The target is a putative redox-active protein from Chloroflexota, possibly a single domain of it: MKYSDEIILKAYQSGYEYEGTRGNCAQCVLAALMDTIGGIEDNIFQAAYGLHGGTVSNGVGTCGALAGAIIAIGTRYGRDRAAFDRGEKECKNDLLARELCNKFFEVYGGLTCEKVQTAIMGRSFNMKDPEERKLYLACGGHVDKCTSVVGNAAKWTIEILNQFEE

The starting binder is a 75-residue minibinder: GRYRDYRRYDEEEYRRYYEDYKKEFEERKAIVEEVFKAVREEIAKRGTGKISVEEYEKLLQKYFKIVREERARRQ

Computed backbone of the complex, before any changes:
Amino acid sequence: MKYSDEIILKAYQSGYEYEGTRGNCAQCVLAALMDTIGGIEDNIFQAAYGLHGGTVSNGVGTCGALAGAIIAIGTRYGRDRAAFDRGEKECKNDLLARELCNKFFEVYGGLTCEKVQTAIMGRSFNMKDPEERKLYLACGGHVDKCTSVVGNAAKWTIEILNQFEE
Amino acid sequence: GRYRDYRRYDEEEYRRYYEDYKKEFEERKAIVEEVFKAVREEIAKRGTGKISVEEYEKLLQKYFKIVREERARRQ
Repeated sequence: MKYSDEIILKAYQSGYEYEGTRGNCAQCVLAALMDTIGGIEDNIFQAAYGLHGGTVSNGVGTCGALAGAIIAIGTRYGRDRAAFDRGEKECKNDLLARELCNKFFEVYGGLTCEKVQTAIMGRSFNMKDPEERKLYLACGGHVDKCTSVVGNAAKWTIEILNQFEE
Repeated sequence: GRYRDYRRYDEEEYRRYYEDYKKEFEERKAIVEEVFKAVREEIAKRGTGKISVEEYEKLLQKYFKIVREERARRQ
């Protein structure tokens, strides 16, 4: 295994804490991974900004924590631009990304922000509505619900990397 | 729905929403930071900080309860 249990715990802690203090699940997962395993450029971190709240707070998009973790996998195993230009399609990305999606299905029952919120808080919230944001906070958003999702996404990413990188 | 015309925001209404959001954000952040401090102190008492994620999560739940109760008493 390439990454220790201590590194995995640190990624969980950092992701949890960043989501609690900074917000934007996608960026919080990426920041946690940048702090622990590295290999993610600042422009990738910046580019993930819009993936928050089920895609710019629409709720129906991919969970931001999952989206951030998928980007992290892609920086290592995605098809690069030269391979794209050559029409190559084989890369290891989907093996790892599929395992992460399997974790989300198992634990949260789905991949979207709405499904993840429903699993952890009993409902989903319209994050573009100020009154709904207040309810989200009251139900544990940015406190102990989505914070744990970000922590898990960072942790599972490292565990999956260990599994596939030997 | 809850969608509004993004390009027609009333600047004063926007400022009030931002100020309310900032206040709520800071209160939430203060609670979370107090919890993180308490959890770190607890781990330090136990030695090198080699605990599992599951143990860390249990400490978080413990101190979220404690901090919320203490803050309710201070109000």

The target site combines helices and loops. One helical stretch presents L9, Y12, Q13, Y16, E17, G20 and T21, and another presents R133, K134, L137 and A138. Loops contribute H52, N58 to V60, R123 to K128 and H142 to D144, while N152 and K155 lie in a further helical segment.

All structures and binding effects here are computed, not measured. Each candidate carries one or more binder substitutions and is compared with the parent sequence, the best design up to that point. The first parent is the starting binder, which has no reliably predicted placement on the target.

## Candidate 1: S52Y

S52Y is predicted to be damaging. It replaces a small polar residue with a large aromatic one in the loop between the binder's two helices. Neither version docks convincingly, so contacts cannot explain the loss, and S52 stays.

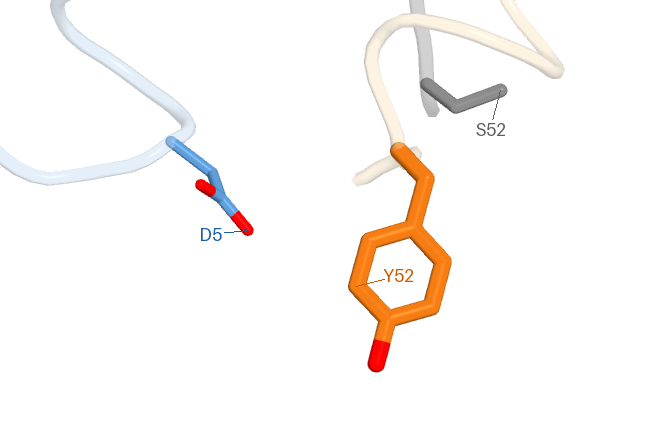
S52Y shown with target D5, with the old side chain in gray, the new one in orange and target residues in blue. The close-ups each come from a single predicted structure, whose polar contacts are dashed; the text counts only contacts that most of the models share.

## Candidate 2: Y17F + I51F + Y56S

Y17F + I51F + Y56S comes out level with the parent sequence in the prediction. The substitutions remove a hydroxyl from binder helix 1, add a ring to the loop and take a ring from helix 2. The placement remains uncertain, so the tie says little about what these positions could do in a formed interface. None is kept.

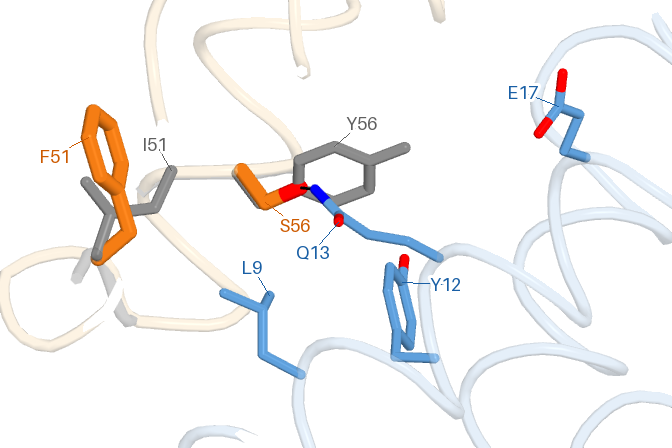
Y56S and I51F shown with target L9, Y12, Q13 and E17.

## Candidate 3: R2M + F36Y + E57S

R2M + F36Y + E57S is predicted to be tolerated. Unlike the parent, this candidate has a placement that can be read. Binder Y36, in helix 1, lies against target Y16, E17, G20 and T21. Binder S57, in helix 2, only grazes target Y12, and M2 near the N-terminus finds no lasting partner. These contacts bring no overall gain, and the parent is unchanged.

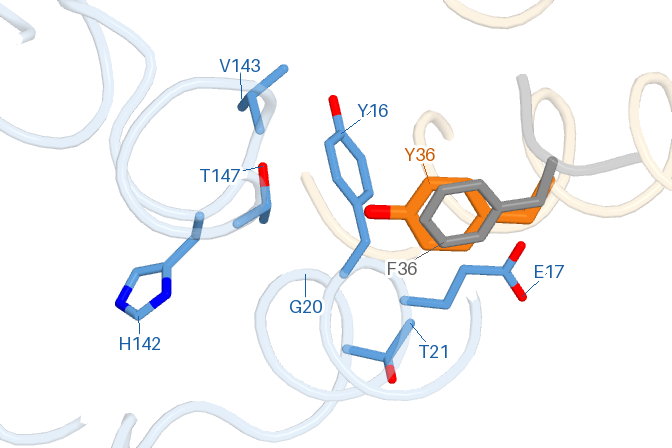
F36Y shown with target Y16, E17, G20, T21, H142, V143 and T147.

## Candidate 4: E24Q + S52A + E57I

With E24Q + S52A + E57I, the design falls behind in the prediction. Each binder helix loses a negative charge and the connecting loop loses a hydroxyl. There is no dependable model of the interface before or after, and the cost cannot be assigned to any one substitution. All three are dropped.

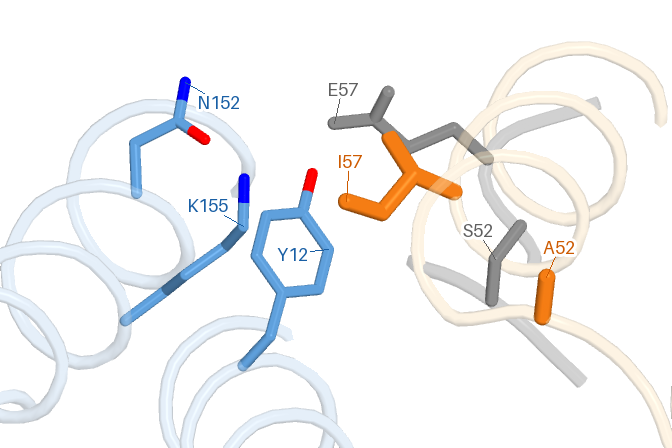
E57I and S52A shown with target Y12, N152 and K155.

## Candidate 5: K29R

K29R makes no appreciable difference to the prediction. Arginine preserves a long, positively charged side chain in binder helix 1, which may be why it is tolerated. The docking stays unresolved, and the parent keeps K29.

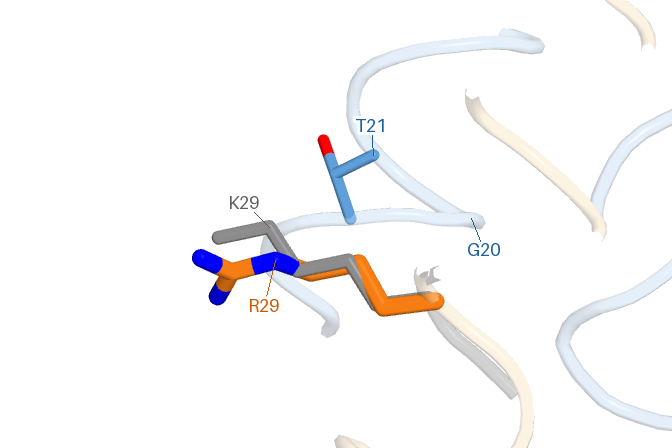
K29R shown with target G20 and T21.

## Candidate 6: F64V

F64V is predicted to be tolerated. The model now places this position of binder helix 2 against target V143, a reasonable pairing of two small hydrophobic side chains. On its own, however, it does not move the design ahead, and it is not adopted here.

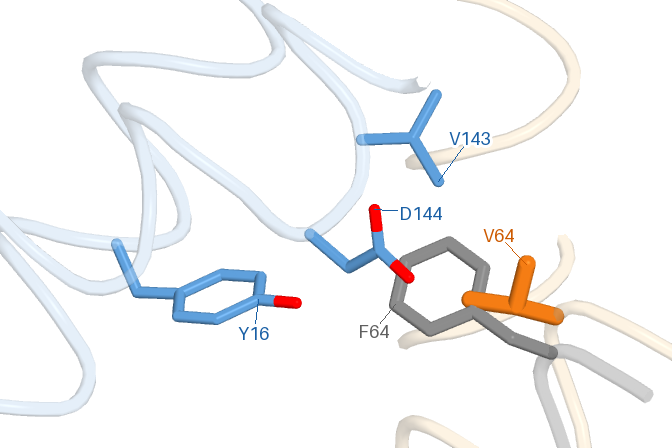
F64V shown with target Y16, V143 and D144.

## Candidate 7: R28H

For R28H, the predicted effect is neutral. A long cationic side chain in binder helix 1 gives way to a short, polar ring. Neither residue can be assigned target partners with confidence, and R28 remains in the parent.

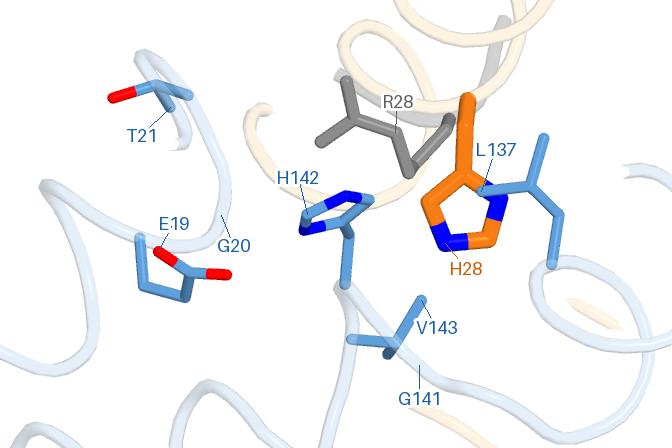
R28H shown with target E19, G20, T21, L137, H142 and V143.

## Candidate 8: Y17H + R40Y + S52L

Y17H + R40Y + S52L comes out behind in the prediction. Two substitutions alter binder helix 1, and the third puts a hydrophobic residue in the loop. Like the earlier candidates that replace S52, this one loses ground, but only S52Y tests that position alone. With no trustworthy contacts, the cause stays open and the set is discarded.

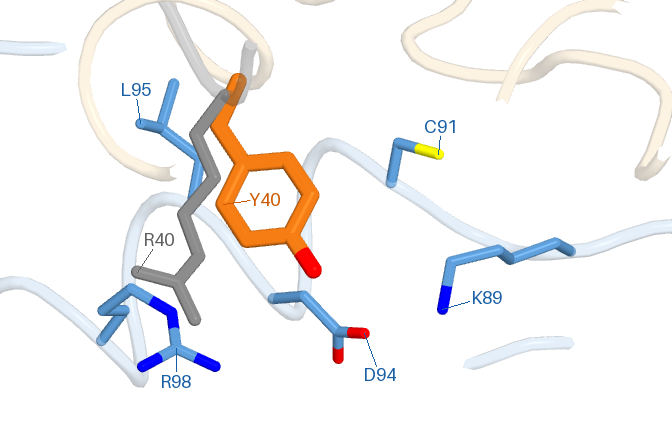
R40Y shown with target K89, C91, D94, L95 and R98, with the old binder laid onto the new pose.

## Candidate 9: K29N

The prediction rates K29N as damaging. Asparagine is shorter than lysine, uncharged and less inclined to form a helix. Since arginine is tolerated here, length, charge or helix preference may matter, although the uncertain docking cannot distinguish among them. K29 is retained.

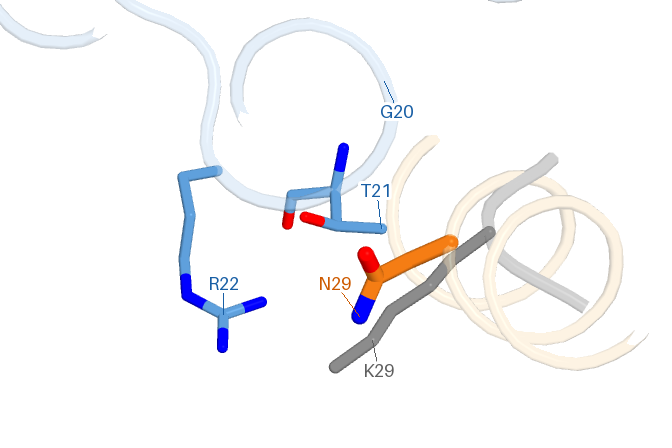
K29N shown with target G20, T21 and R22.

## Candidate 10: F25S + Y56I + L60I

F25S + Y56I + L60I is predicted to be damaging. It removes an aromatic ring from each binder helix and puts two β-branched residues into helix 2. Reduced hydrophobic surface or weaker helices could be responsible, but no reliable interface is available to check either idea. The parent stands.

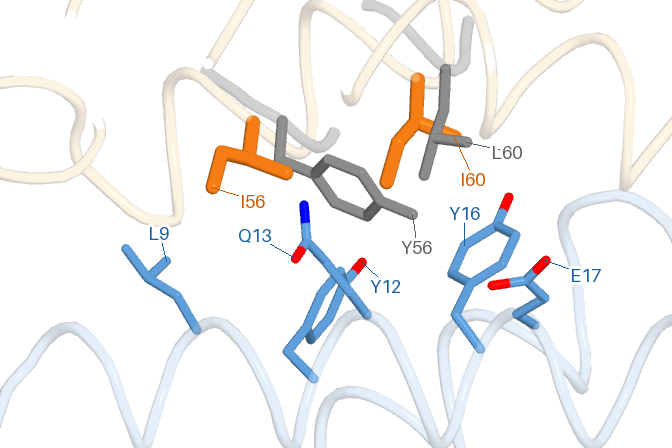
Y56I and L60I shown with target L9, Y12, Q13, Y16 and E17.

## Candidate 11: R28N + Q61Y + F64Y

R28N + Q61Y + F64Y trails the parent sequence in the prediction. Binder helix 1 loses a positive charge, while helix 2 receives two tyrosines about one turn apart. The complex is still poorly defined and the three effects cannot be separated, so none is carried forward.

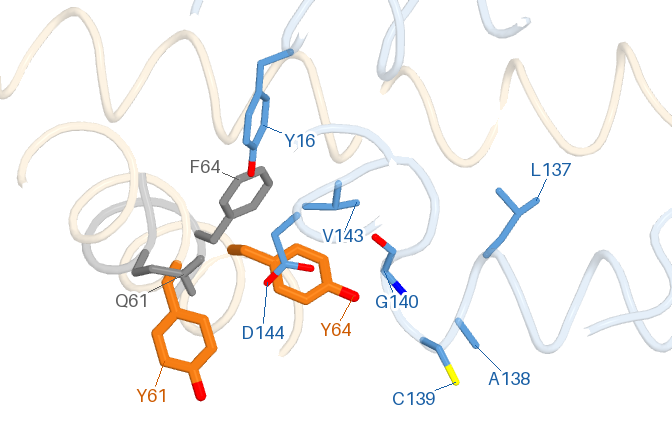
F64Y and Q61Y shown with target Y16, L137, A138, C139, V143 and D144.

## Candidate 12: Q61F

Q61F comes out behind in the prediction. Together with the previous candidate, this suggests that an aromatic ring suits position 61 of binder helix 2 less well than the polar glutamine. No dependable contacts show why, and Q61 stays.

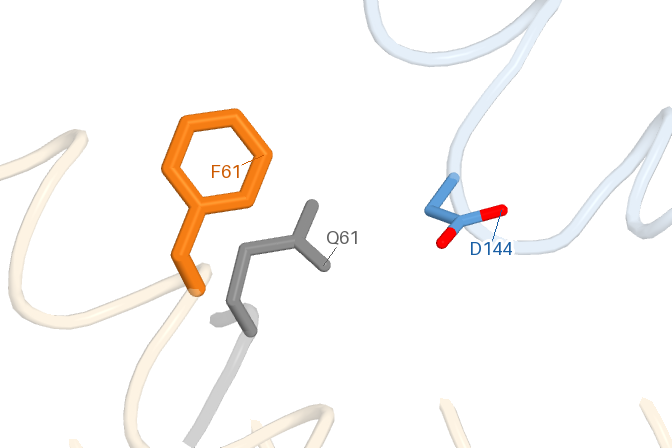
Q61F shown with target D144.

## Candidate 13: F64S

F64S is predicted to be tolerated. Binder S64 sits against target D144 and hydrogen-bonds to it, as suits a hydroxyl beside an acidic residue. Both valine and serine at this position give a readable placement, perhaps because a smaller side chain fits this target loop more easily than phenylalanine. Neither is an improvement alone, and the parent is unchanged.

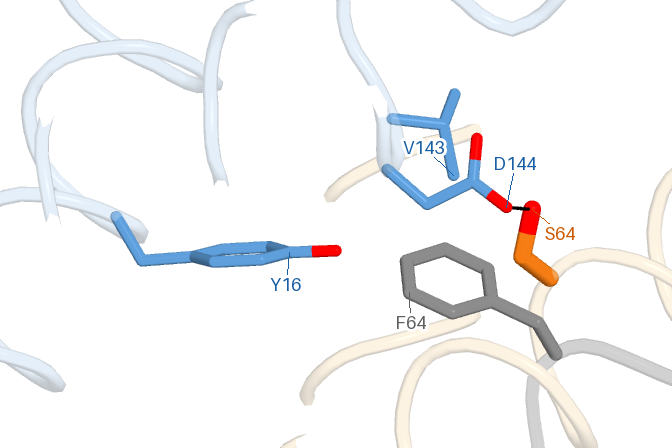
F64S shown with target Y16, V143 and D144.

## Candidate 14: Y9W + E57Q + F64V

Y9W + E57Q + F64V is predicted to be strongly advantageous. Where the parent has no settled placement, all three new residues meet the target. Binder W9, in the N-terminal loop, rests against target K128, whose long aliphatic stem is a suitable partner for an indole ring. In binder helix 2, Q57 lies against target Y12 and hydrogen-bonds to target N152, while V64 nestles against target V143 and D144.

F64V alone is neutral, so the gain presumably needs at least one of the other substitutions, but this comparison cannot divide the credit. All three are carried forward as the new parent sequence.

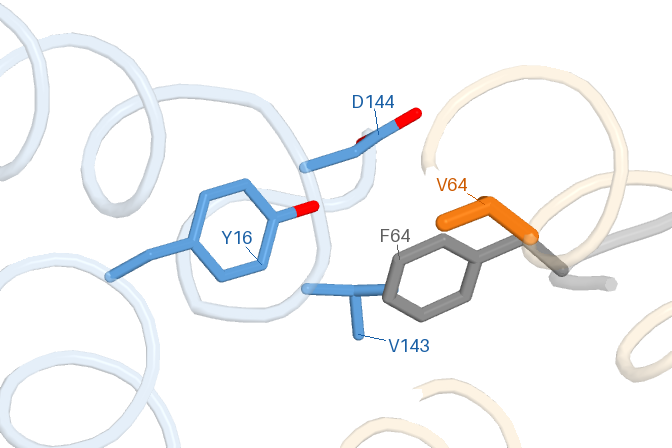
F64V shown with target Y16, V143 and D144.

## Candidate 15: Q57E

Q57E, which restores the starting residue, is predicted to be damaging. Glutamate still lies against target Y12 and forms a hydrogen bond with it, but the bond to target N152 disappears. Farther away, binder Y3 loses contact with target G59 and V60.

The two side chains are nearly the same size, so the likely distinction is that the neutral amide can both donate and accept hydrogen bonds, whereas the charged carboxylate only accepts them. This reversal shows that Q57 contributes to the parent's predicted advantage, and it is kept.

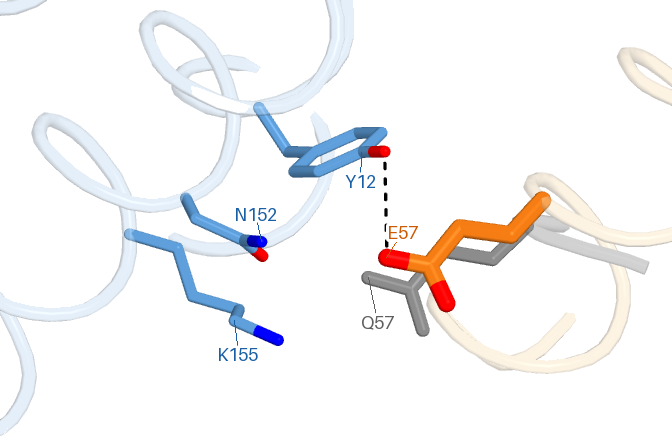
Q57E shown with target Y12, N152 and K155.

## Candidate 16: R2H + F25M + Q57E

The prediction puts R2H + F25M + Q57E behind the parent sequence. Binder R2 touches target S124 and hydrogen-bonds to its backbone, whereas H2 holds no steady contact. Binder F25, in helix 1, spreads across target G20, T21, R22, G23 and H142, but M25 retains only H142. A flat ring probably covers this glycine-rich surface better than a flexible chain.

Binder E57 again bonds to target Y12 in place of N152, and binder Y3 again leaves target G59 and V60. Binder V53 gains a contact with target Y12. Because Q57E is unfavorable by itself, the result does not establish a cost for R2H or F25M. None is kept.

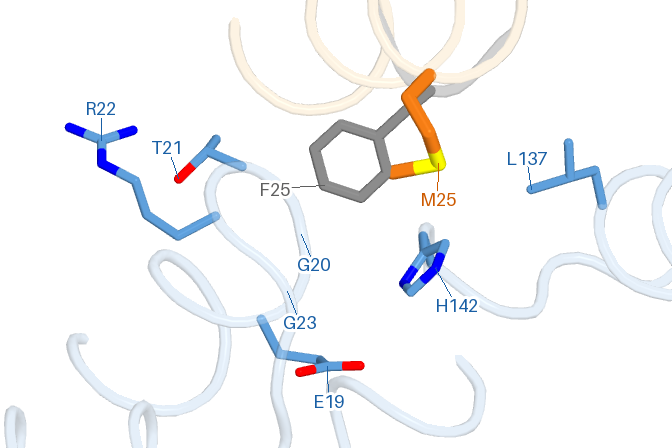
F25M shown with target E19, G20, T21, R22, G23, L137 and H142.

## Candidate 17: Y56E

Y56E is predicted to be damaging. The parent's tyrosine in binder helix 2 covers target L9, Y12 and Q13, while glutamate makes no persistent target contact. Binder Y17 also loses target K128, and binder I31 loses target V143, suggesting a wider shift in the interface.

A charged side chain seems a poor replacement for a ring on this largely hydrophobic patch. The tie seen with Y56S in candidate 2 comes with other substitutions and an unsettled placement, where there may be little packing to lose. Y56 stays.

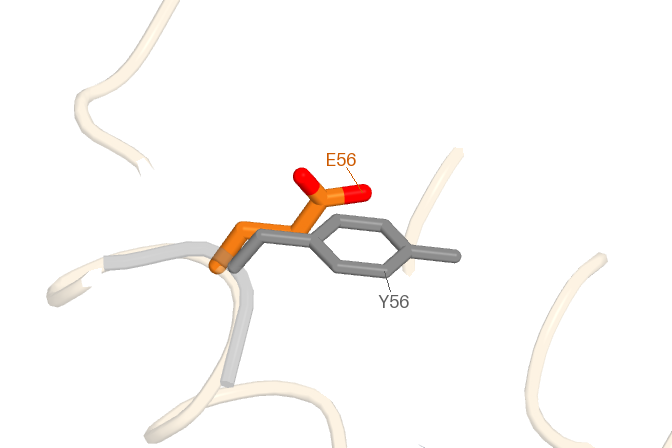
Y56E shown with the old binder laid onto the new pose, with no target residue close enough to be drawn.

## Candidate 18: R28Y

R28Y comes out far ahead in the prediction. In binder helix 1, R28 touches target L137 and hydrogen-bonds to its backbone. Tyrosine gives up that bond but extends the packing across target L137, A138 and V143. Elsewhere, binder Y18 gains a hydrogen bond to target H52.

A broad aromatic face plausibly suits these nonpolar residues better than a charged guanidinium group. Histidine, a smaller and more polar ring, brings no gain here, and asparagine belongs to a losing set, although both are tested on the starting binder. R28Y is carried forward.

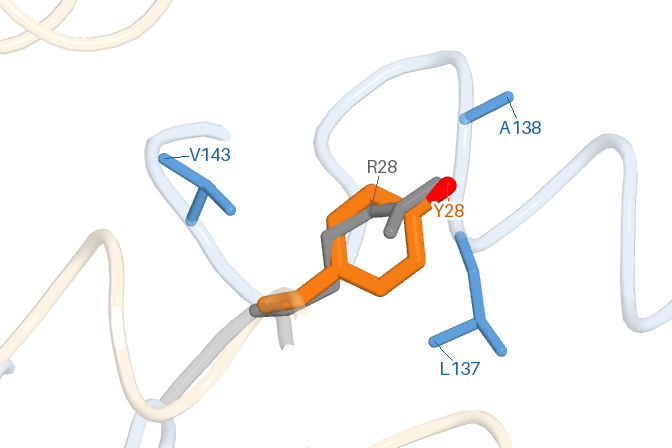
R28Y shown with target L137, A138 and V143.

## The final sequence

Candidate 18 is the best design overall: GRYRDYRRWDEEEYRRYYEDYKKEFEEYKAIVEEVFKAVREEIAKRGTGKISVEEYQKLLQKYVKIVREERARRQ

It differs from the start by Y9W + R28Y + E57Q + F64V, comes out far ahead of it in the prediction, and has a confidently modelled interface.

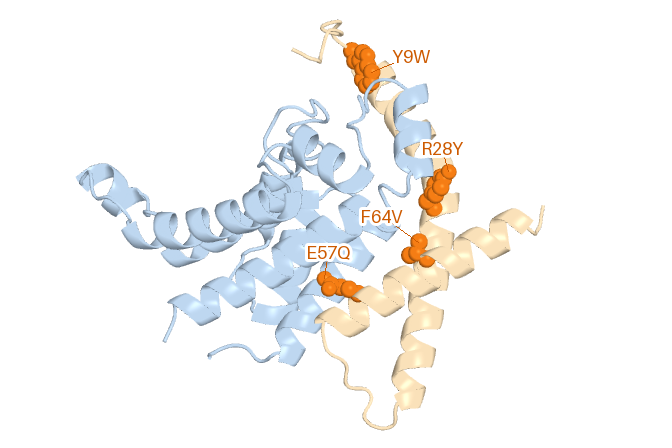
The whole final complex, with the target in pale blue, the binder in pale orange and the side chains that differ from the start as orange spheres.

## What the predictions favor for this target

The predictions favor aromatic coverage of two largely hydrophobic patches, with tyrosine at binder position 28 over target L137, A138 and V143, and tyrosine at position 56 over target L9, Y12 and Q13. At position 57 they favor a neutral amide that reaches target N152. Single substitutions support each of these choices.

Other preferences rest mainly on the final model. Along binder helix 1, Y17 and Y21 lie against target M127 and R133, F25 covers target G20 to R22 and H142, I31 and V32 meet target V143, and F36 meets target Y16 and E17. In helix 2, V53 and L60 add hydrophobic contacts with target L9 and Y16, respectively, and the compact V64 fits beside target V143 and D144. Near the binder's N-terminus, Y3 contacts target N58 to V60 and N126, and W9 contacts target K128. Neither W9 nor V64 is shown to help alone.

Polar contacts complete the modelled interface. Binder R2 forms a salt bridge with target E132, despite lying near the like charge of target R123, and binder E24 forms one with target R133. Binder Y18 and Y21 hydrogen-bond to target H52 and H142, respectively, and binder R68 to the backbone of target A138.

The predictions disfavor glutamate at binder position 56 or 57, and prefer tyrosine to arginine at 28. In the starting binder they also disfavor tyrosine at 52, asparagine at 29 and phenylalanine at 61, for reasons the contacts do not reveal. Added rings are therefore not favored everywhere, and the clearest case for one is where it meets a nonpolar patch of the target.